Designing a small helical binder against GspF

How does a small protein hold on to a surface that is both greasy and acidic? That was the problem posed by this site on the general secretion pathway protein GspF, from Gammaproteobacteria. Nonpolar side chains gain from being covered, while the carboxylates beside them are costly to take out of water unless they find a partner. Every structure and binding effect described here came from a model, and none was measured in an experiment.

The target sequence was: MYSVQPKTAEEYVRLVEQALIEIDELRACFEFDMEDAGGQLGYLEPLEQGLKELRASMADGSYHFENRDLAFMEIANKYKSQLPFAHLLAVINHTHRNGLAVDEA

The starting design, an 88-residue minibinder, was: NEEDVEVTEEENEEYKVIFERLLPKLVKVAKIVLANDDEEFKDLRELARRQLRIAYRLYENEELNWLVKVRKLVIIYRMIVRIDEEIQ

Folding the sequences together gives this model.
């Protein structure tokens, strides 16, 4: 499935919520193995926190687009090779920098 | 607690059938992922390989009912598909 650039605020919020789901699912898959893999996923905590803060700012109306990377992108880029949802994060960040997609009739 | 979810015997057998239908689809995608030999995606391939082992372990597990196993398998399947999409 390819992530589509969001055209509405609601679509953008859903991408952020999906990213949080992906983090939960990645953790769950390591827990299914019942091995001590939590230490290898420690980077997920600050990534998750950043996404939660983004979601909260959208919900309380303080969020604004800005032509600079979201803070959590430093972590996302560092661990890109281990993230099965890196493209989703890139779409979220691209939208942050450029605003919502518009239909051109 | 997912392990405490109760199902009837009939429901349990229905979920077993669902598991058995989903597993080959998961294996097919996993084989595509694992055939990729690009060093850039080594970590994602290893993640997929680990998930494939867990899927087989779930099938053989004797403690979980099949509803719980299907829920876990769906999460594993989605992860393998995500890996395939990232590699493509």
């Amino acid at each position: 499935m390819y992530s589509v650039q969001p055209k509405t605020a609601e679509e953008y919020v859903r991408l952020v919520e999906q990213a949080l789901i992906e983090i939960d699912e990645l953790r769950a898959c390591f827990e299914f193995d019942m091995e001590d893999a939590g230490g290898q996923l420690g980077y997920l905590e600050p990534l998750e926190q950043g996404l939660k803060e983004l979601r909260a700012s959208m919900a309380d109306g303080s969020y604004h687009f800005e032509n600079r990377d979201l803070a959590f992108m430093e972590i996302a880029n560092k661990y890109k090779s281990q993230l099965p949802f890196a493209h989703l994060l890139a779409v979220i960040n691209h939208t942050h920098r450029n605003g919502l997609a518009v239909d051109e009739a | 607690n997912e392990e405490d979810v109760e199902v009837t015997e009939e429901e349990n057998e229905e979920y077993k059938v669902i598991f058995e239908r989903l597993l080959p689809k998961l294996v097919k995608v996993a084989k595509i992922v694992l055939a990729n030999d690009d060093e850039e995606f080594k970590d994602l391939r290893e993640l997929a390989r680990r998930q494939l082992r867990i899927a087989y372990r779930l099938y053989e597990n004797e403690e979980l009912n099949w509803l719980v196993k299907v829920r876990k398998l769906v999460i594993i399947y989605r992860m393998i598909v995500r890996i395939d999409e990232e590699i493509q």

The target presented Leu26, Cys29, Phe30, Phe32 and Pro84, bordered by Glu22, Glu25, Asp33 and Glu35. The binder met them with its second and third helices. In each round, a script made one or two swaps in the parent sequence, meaning the best design up to that point.

We began with Ile75→Phe, in the binder's third helix, where isoleucine rested against target Glu25 and Phe32. Computed binding went down sharply. The model could no longer place the binder reliably, so there were no new contacts to read. Perhaps the rigid ring was a poor substitute for a compact, branched side chain.

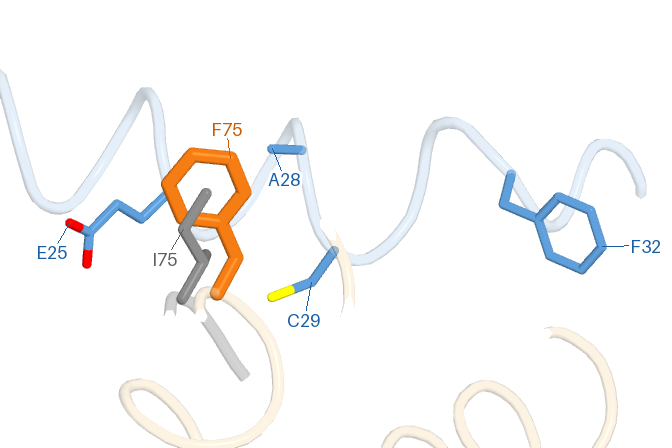
Ile75→Phe near target Glu25, Ala28, Cys29 and Phe32, with the old side chain in gray, the new one in orange and target residues in blue. Only one of the repeated predictions is pictured each time, with dashes for its possible hydrogen bonds; the text goes by what most predictions agree on, which may be fewer bonds.

The second round paired Leu44→Ile with Glu85→Tyr. Leu44, in the second helix, lay against target Gln82 and Pro84, while Glu85, in the third, had no lasting contact. The predicted effect was strongly negative, and the binding arrangement became uncertain. Moving the branch at position 44 may have spoiled its fit, but the tyrosine could also have been responsible.

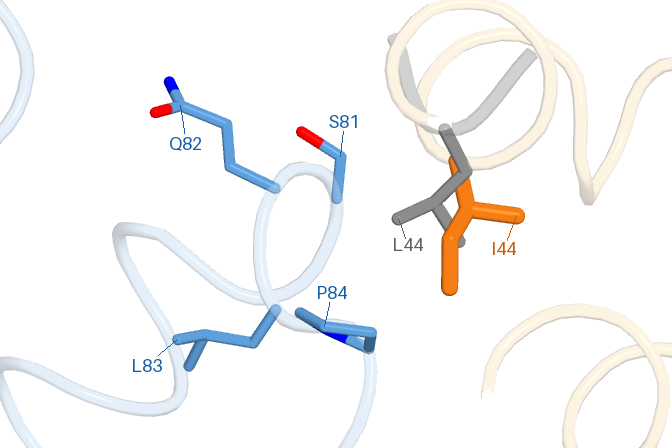
Leu44→Ile beside target Ser81, Gln82, Leu83 and Pro84.

Next came Ile54→Trp, at a second-helix position touching target Phe32 and Asp33. Computed binding went down. Tryptophan kept those neighbors and reached target Cys29, but binder Ile75 lost Phe32 and binder Arg50 fitted less closely against Asp33. The large ring probably made its new contact at the expense of the surrounding fit.

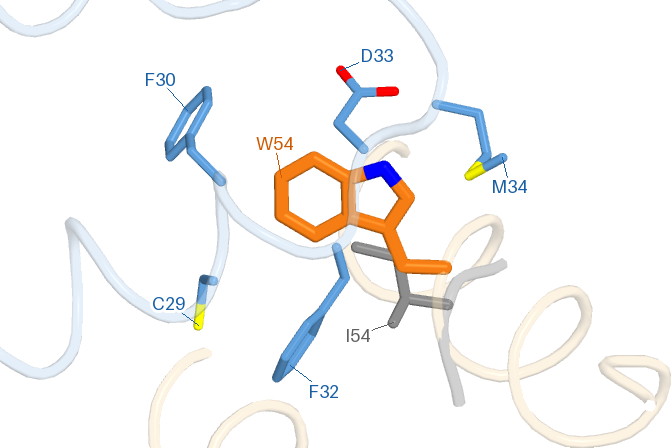
Ile54→Trp among target Cys29, Phe30, Phe32, Asp33 and Met34.

Round four reversed a charge with Glu86→Lys. Near the end of the third helix, the glutamate lay along target residues Pro84 to His87 and hydrogen-bonded to the backbone of Ala86 and His87. The predicted effect was negative, and no dependable complex emerged. A carboxylate can accept hydrogen bonds from backbone NH groups and lysine cannot, which was a likely cause.

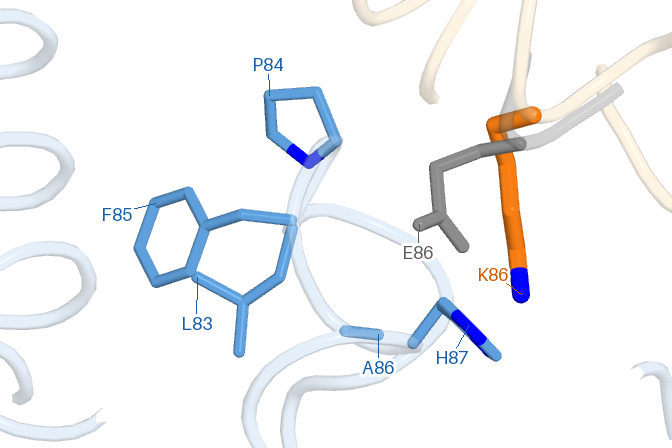
Ile54's distant neighbor in the chain, Glu86, is shown swapped to Lys beside target Leu83, Pro84, Phe85, Ala86 and His87.

With Ile54→Thr, we returned to the isoleucine beside target Phe32 and Asp33. Computed binding went up, and this design became the parent sequence. Threonine kept both contacts and added a hydrogen bond to Asp33, although binder Arg50 again eased away from that aspartate. A small side chain with a hydroxyl seemed to suit this boundary between ring and charge better than isoleucine or tryptophan.

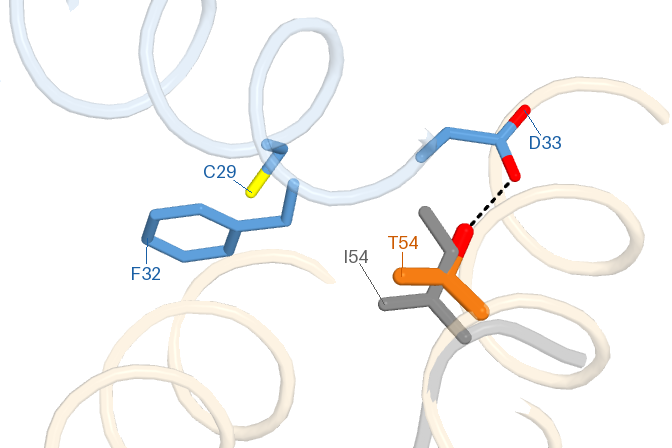
Ile54→Thr next to target Cys29, Phe32 and Asp33.

Round six combined Arg78→Lys and Ile83→Val in the third helix. The arginine formed a salt bridge with target Glu25, and the isoleucine only grazed target Pro84. In the prediction, binding went down. Lysine kept the bridge and valine still brushed the proline, but binder Ile75 lost target Phe32. The contacts at the swapped positions did not explain the decline.

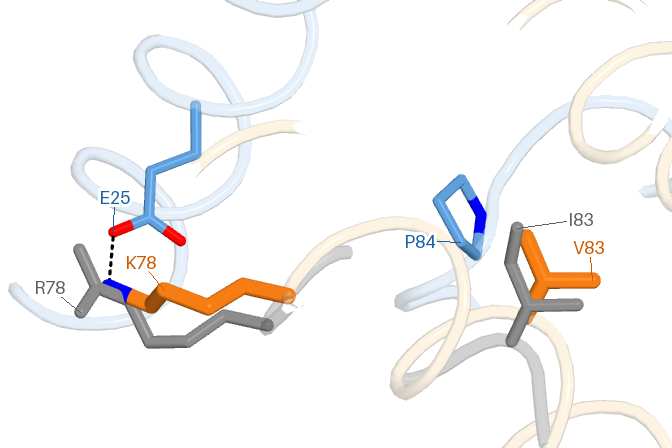
Arg78→Lys and Ile83→Val with target Glu25 and Pro84.

Then came Ile75→Leu, replacing the residue against target Glu25 and Phe32 with its isomer. The predicted effect was negative. Leucine touched Glu25 but not Phe32, and binder Leu47 lost target Leu26. Since size and greasiness were essentially unchanged, the position of the branch probably mattered.

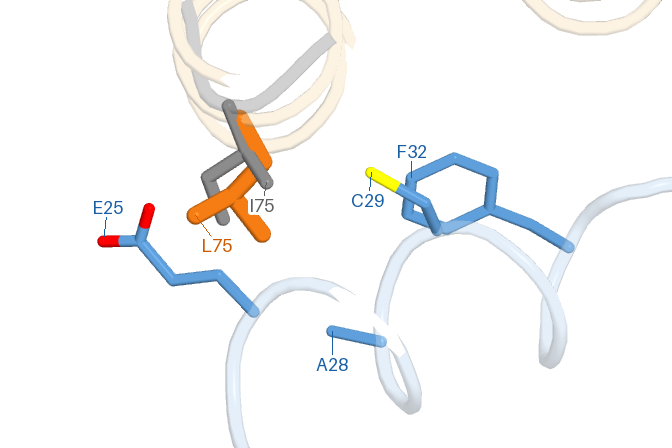
Ile75→Leu near target Glu25, Ala28, Cys29 and Phe32.

In round eight, Ile75→Tyr came together with Asp43→Leu. Ile75 still lay against target Glu25 and Phe32, while Asp43, in the second helix, hydrogen-bonded to target Ser81 and touched Gln82. Computed binding fell. Leu43 kept both neighbors without the hydrogen bond, and Tyr75 touched target Glu25 and Ala28. Target Phe32 left binder Lys72 and Ile76 for Leu58, Asn61 and Leu64. Either the missing bond or this rearrangement could have been costly.

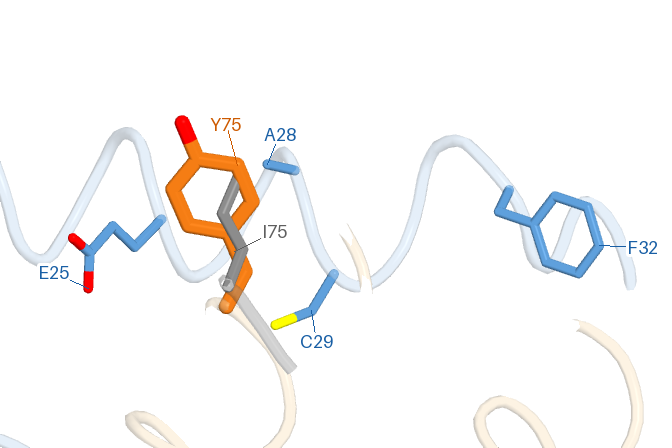
Ile75→Tyr with target Glu25, Ala28, Cys29 and Phe32.

Met79→Arg changed the middle of the interface, where the third-helix methionine touched target Glu25, Leu26, Cys29 and Pro84. The predicted effect was large and negative, leaving the binder without a well-defined placement. Even with Glu25 nearby, burying a charge among mostly nonpolar neighbors was probably too expensive.

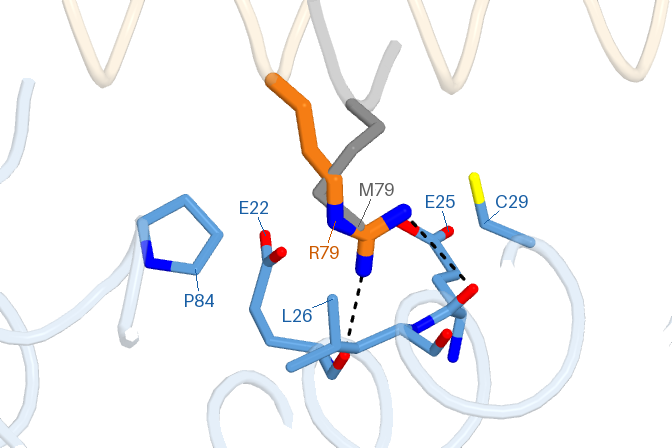
Met79→Arg amid target Glu22, Glu25, Leu26, Cys29 and Pro84.

One turn along the helix, round ten tried Arg82→Tyr. This arginine lay against target Glu22 and formed a salt bridge with it. Computed binding went down steeply, and the model settled on no trustworthy arrangement. Tyrosine could not supply the positive charge, which suggested that the ion pair was important.

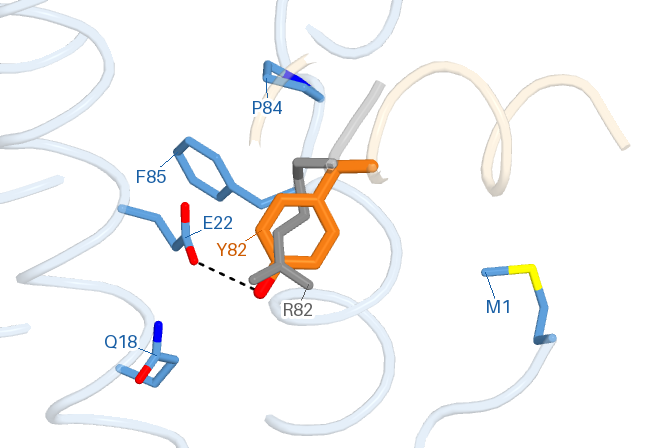
Arg82→Tyr near target Met1, Gln18, Glu22, Pro84 and Phe85.

Round eleven made Arg57→Phe and Arg82→Leu. Arg57, in the second helix, formed salt bridges with target Asp33 and Glu35, while Arg82 paired with target Glu22. The predicted effect was heavily negative, again with an unresolved complex. Stripping partners from these carboxylates was a plausible cause, though the share belonging to Arg57 could not be separated.

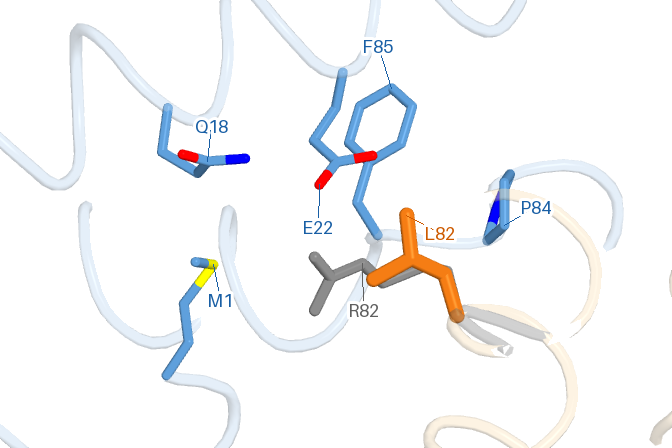
Arg82→Leu, with the variant laid onto the earlier design's pose, near target Glu22, Pro84 and Phe85.

Next was Arg50→Tyr in the second helix. The arginine leaned on target Phe30 and made salt bridges with Asp33 and Glu35. Computed binding dropped a long way, and the binder's position became unclear. Arginine offers both a hydrocarbon stem and a charged tip, and tyrosine could probably replace only the nonpolar part of that job.

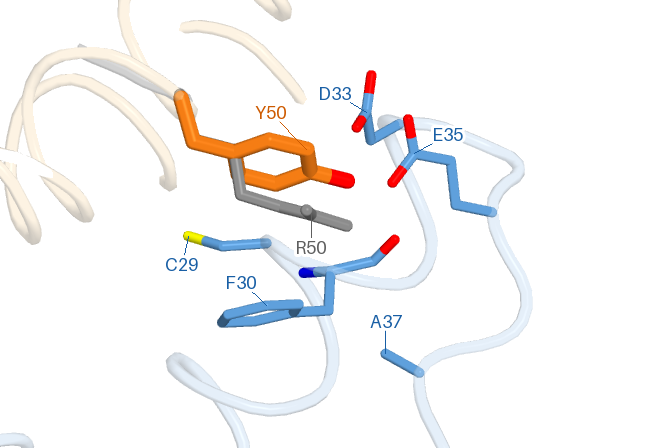
Arg50→Tyr, with the variant superimposed on the earlier design's pose, near target Phe30, Asp33 and Glu35.

Round thirteen brought Lys72→Arg, where a third-helix lysine rested on target Phe32. The predicted effect was positive, and the swap joined Thr54 in the parent sequence. Arginine kept the Phe32 contact, and binder Arg50 regained its close fit against target Asp33. The flat guanidinium group may have suited the aromatic ring better than lysine's amine, although the contacts did not establish that.

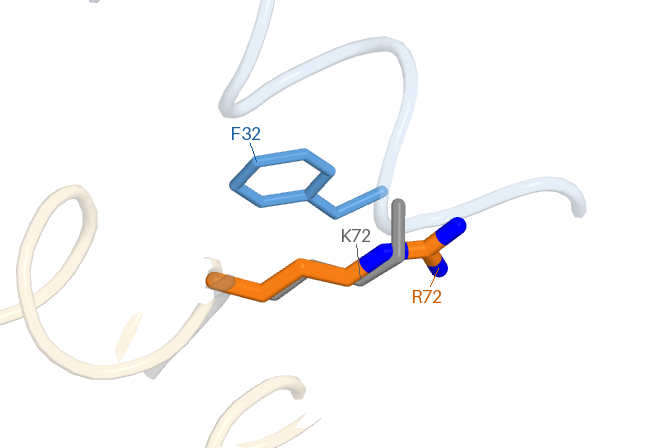
Lys72→Arg beside target Phe32.

Asp43→Glu then lengthened the binder side chain that hydrogen-bonded to target Ser81. Computed binding went down by a wide margin. The glutamate made no consistent contact with the target. With the charge unchanged, the likely explanation was geometry: one extra methylene put the carboxylate in the wrong place for the serine.

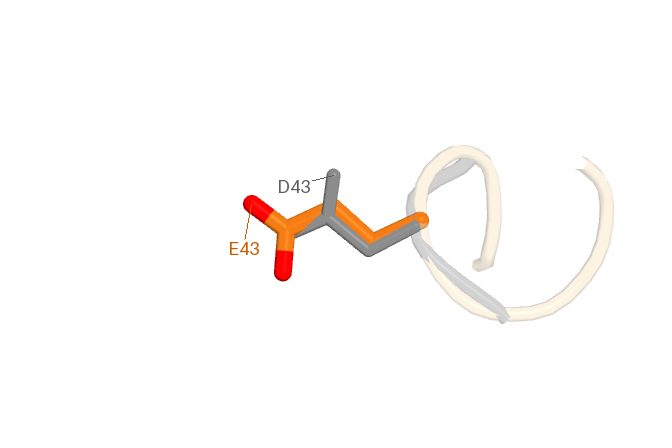
Asp43→Glu, with the old binder laid onto the new pose and no target residue close enough to draw.

Round fifteen tried Asp84→Leu, at a third-helix position with no regular target contact. Computed binding stayed about the same, and the parent sequence was retained. Leucine did not engage the target either, which probably explained why such a different side chain mattered so little.

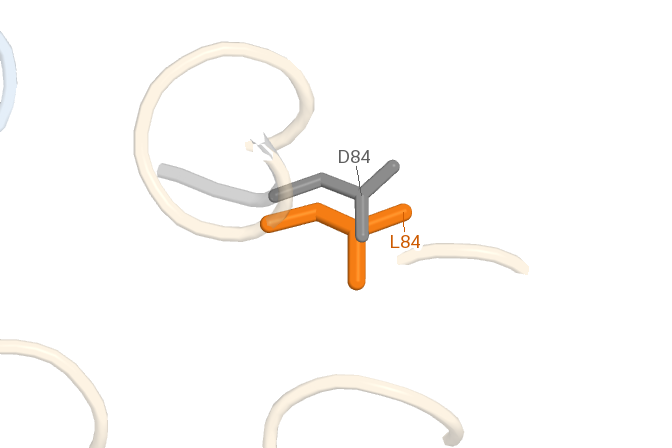
Asp84→Leu, with no target residue near enough to be shown.

With Met79→Phe, we revisited the methionine against target Glu25, Leu26, Cys29 and Pro84. The predicted effect was strongly negative. The ring lost Glu25 and gained target Phe30, while binder Leu47 traded target Leu26 and Pro84 for Gln82. A new salt bridge from binder Arg53 to target Glu35 did not compensate. Phenylalanine seemed to crowd Leu47 off the nonpolar patch.

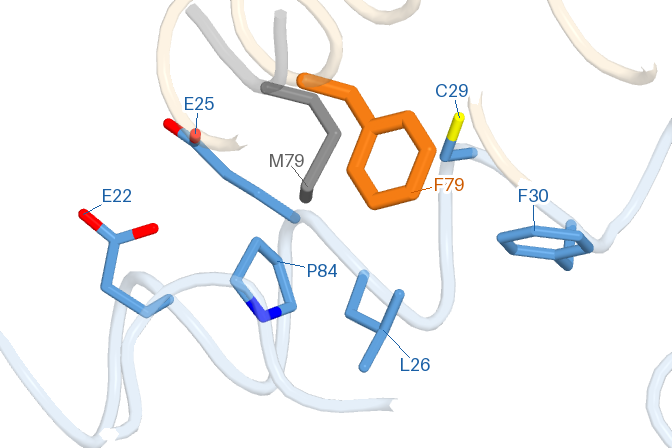
Met79→Phe among target Glu25, Leu26, Cys29, Phe30 and Pro84.

Round seventeen joined Gln51→Phe with Met79→Leu. The second-helix glutamine touched target Cys29, which Met79 also contacted along with Glu25, Leu26 and Pro84. Computed binding went down. Phe51 spread over target Leu26, Cys29 and Phe30, while Leu79 kept only Leu26 and Cys29. Despite some gains elsewhere, binder Leu44 lost target Pro84 and binder Ile75 lost Phe32. The central packing may have disturbed its neighbors, but neither swap could be blamed alone.

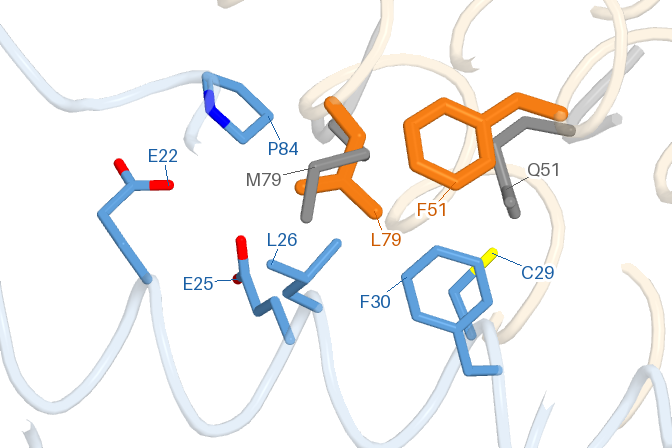
Gln51→Phe and Met79→Leu near target Leu26, Cys29, Phe30 and Pro84.

Round eighteen combined Ile76→Lys and Met79→Val in the third helix. Ile76 touched target Phe32, and Met79 lay against target Glu25, Leu26, Cys29 and Pro84. Computed binding went up, and both swaps were kept. Lys76 touched Cys29 and formed a salt bridge with target Asp33, while Val79 retained Glu25 and Cys29. Binder Leu44 gained target Leu83, and Arg53 paired with target Glu35. Thr54 lost Phe32 but recovered its Asp33 hydrogen bond, which had lapsed in the parent sequence, and Arg50 lost a bridge to target Asp36. The new ion pairs may have helped, as may the smaller central residue, but the swaps were never tested apart.

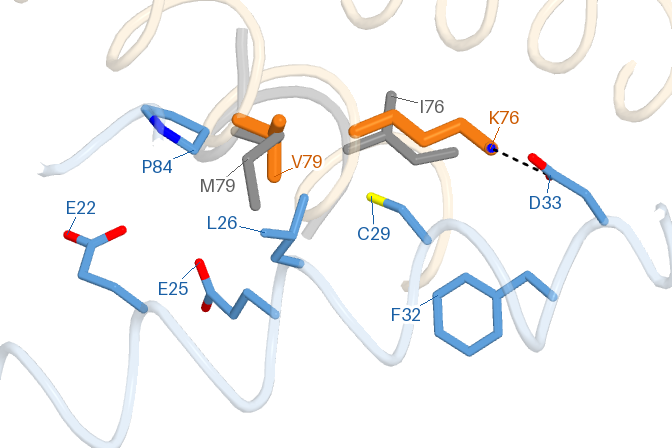
Ile76→Lys and Met79→Val with target Glu25, Leu26, Cys29, Phe32, Asp33 and Pro84.

That design was the best overall, carrying Ile54→Thr, Lys72→Arg, Ile76→Lys and Met79→Val. Its computed binding was far above that of the start, and its interface was modelled with confidence.

The final sequence was: NEEDVEVTEEENEEYKVIFERLLPKLVKVAKIVLANDDEEFKDLRELARRQLRTAYRLYENEELNWLVKVRRLVIKYRVIVRIDEEIQ

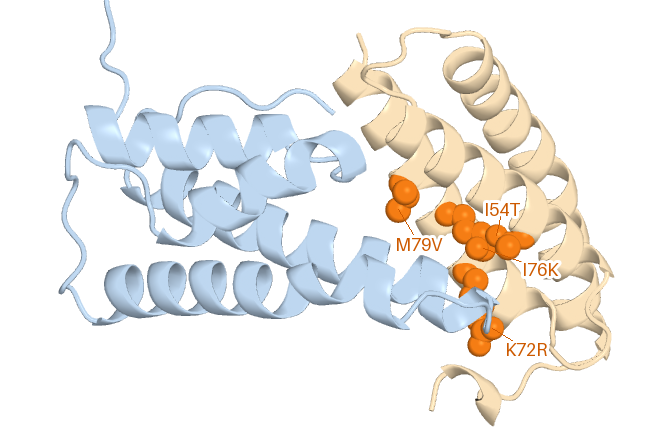
The whole final complex, with the target in pale blue, the binder in pale orange and the side chains that differ from the start as orange spheres.

So what did this target want? The predictions favored a modestly sized nonpolar center, with binder Leu44 and Leu47 over target Pro84, Leu47 also covering Leu26 and Phe30, and Ile75 against Glu25 and Phe32. Position 79 did best as valine, at least when accompanied by Lys76.

Around that center, they favored positive charges facing the target's acids: Arg82 for Glu22, Arg78 for Glu25, Arg50 and Lys76 for Asp33, and Arg50, Arg53 and Arg57 for Glu35. Arg72 suited target Phe32. Specific hydrogen bonds completed the interface, from binder Thr54 to target Asp33, Asp43 to Ser81, and Glu86 to the backbone at His87.

The predictions argued against large rings at binder positions 54, 75 and 79, a charge at 79, and removing the arginines at 50 or 82. They also disfavored reversing the charge at 86, and even the conservative steps of lengthening Asp43 or moving the branch of Ile75.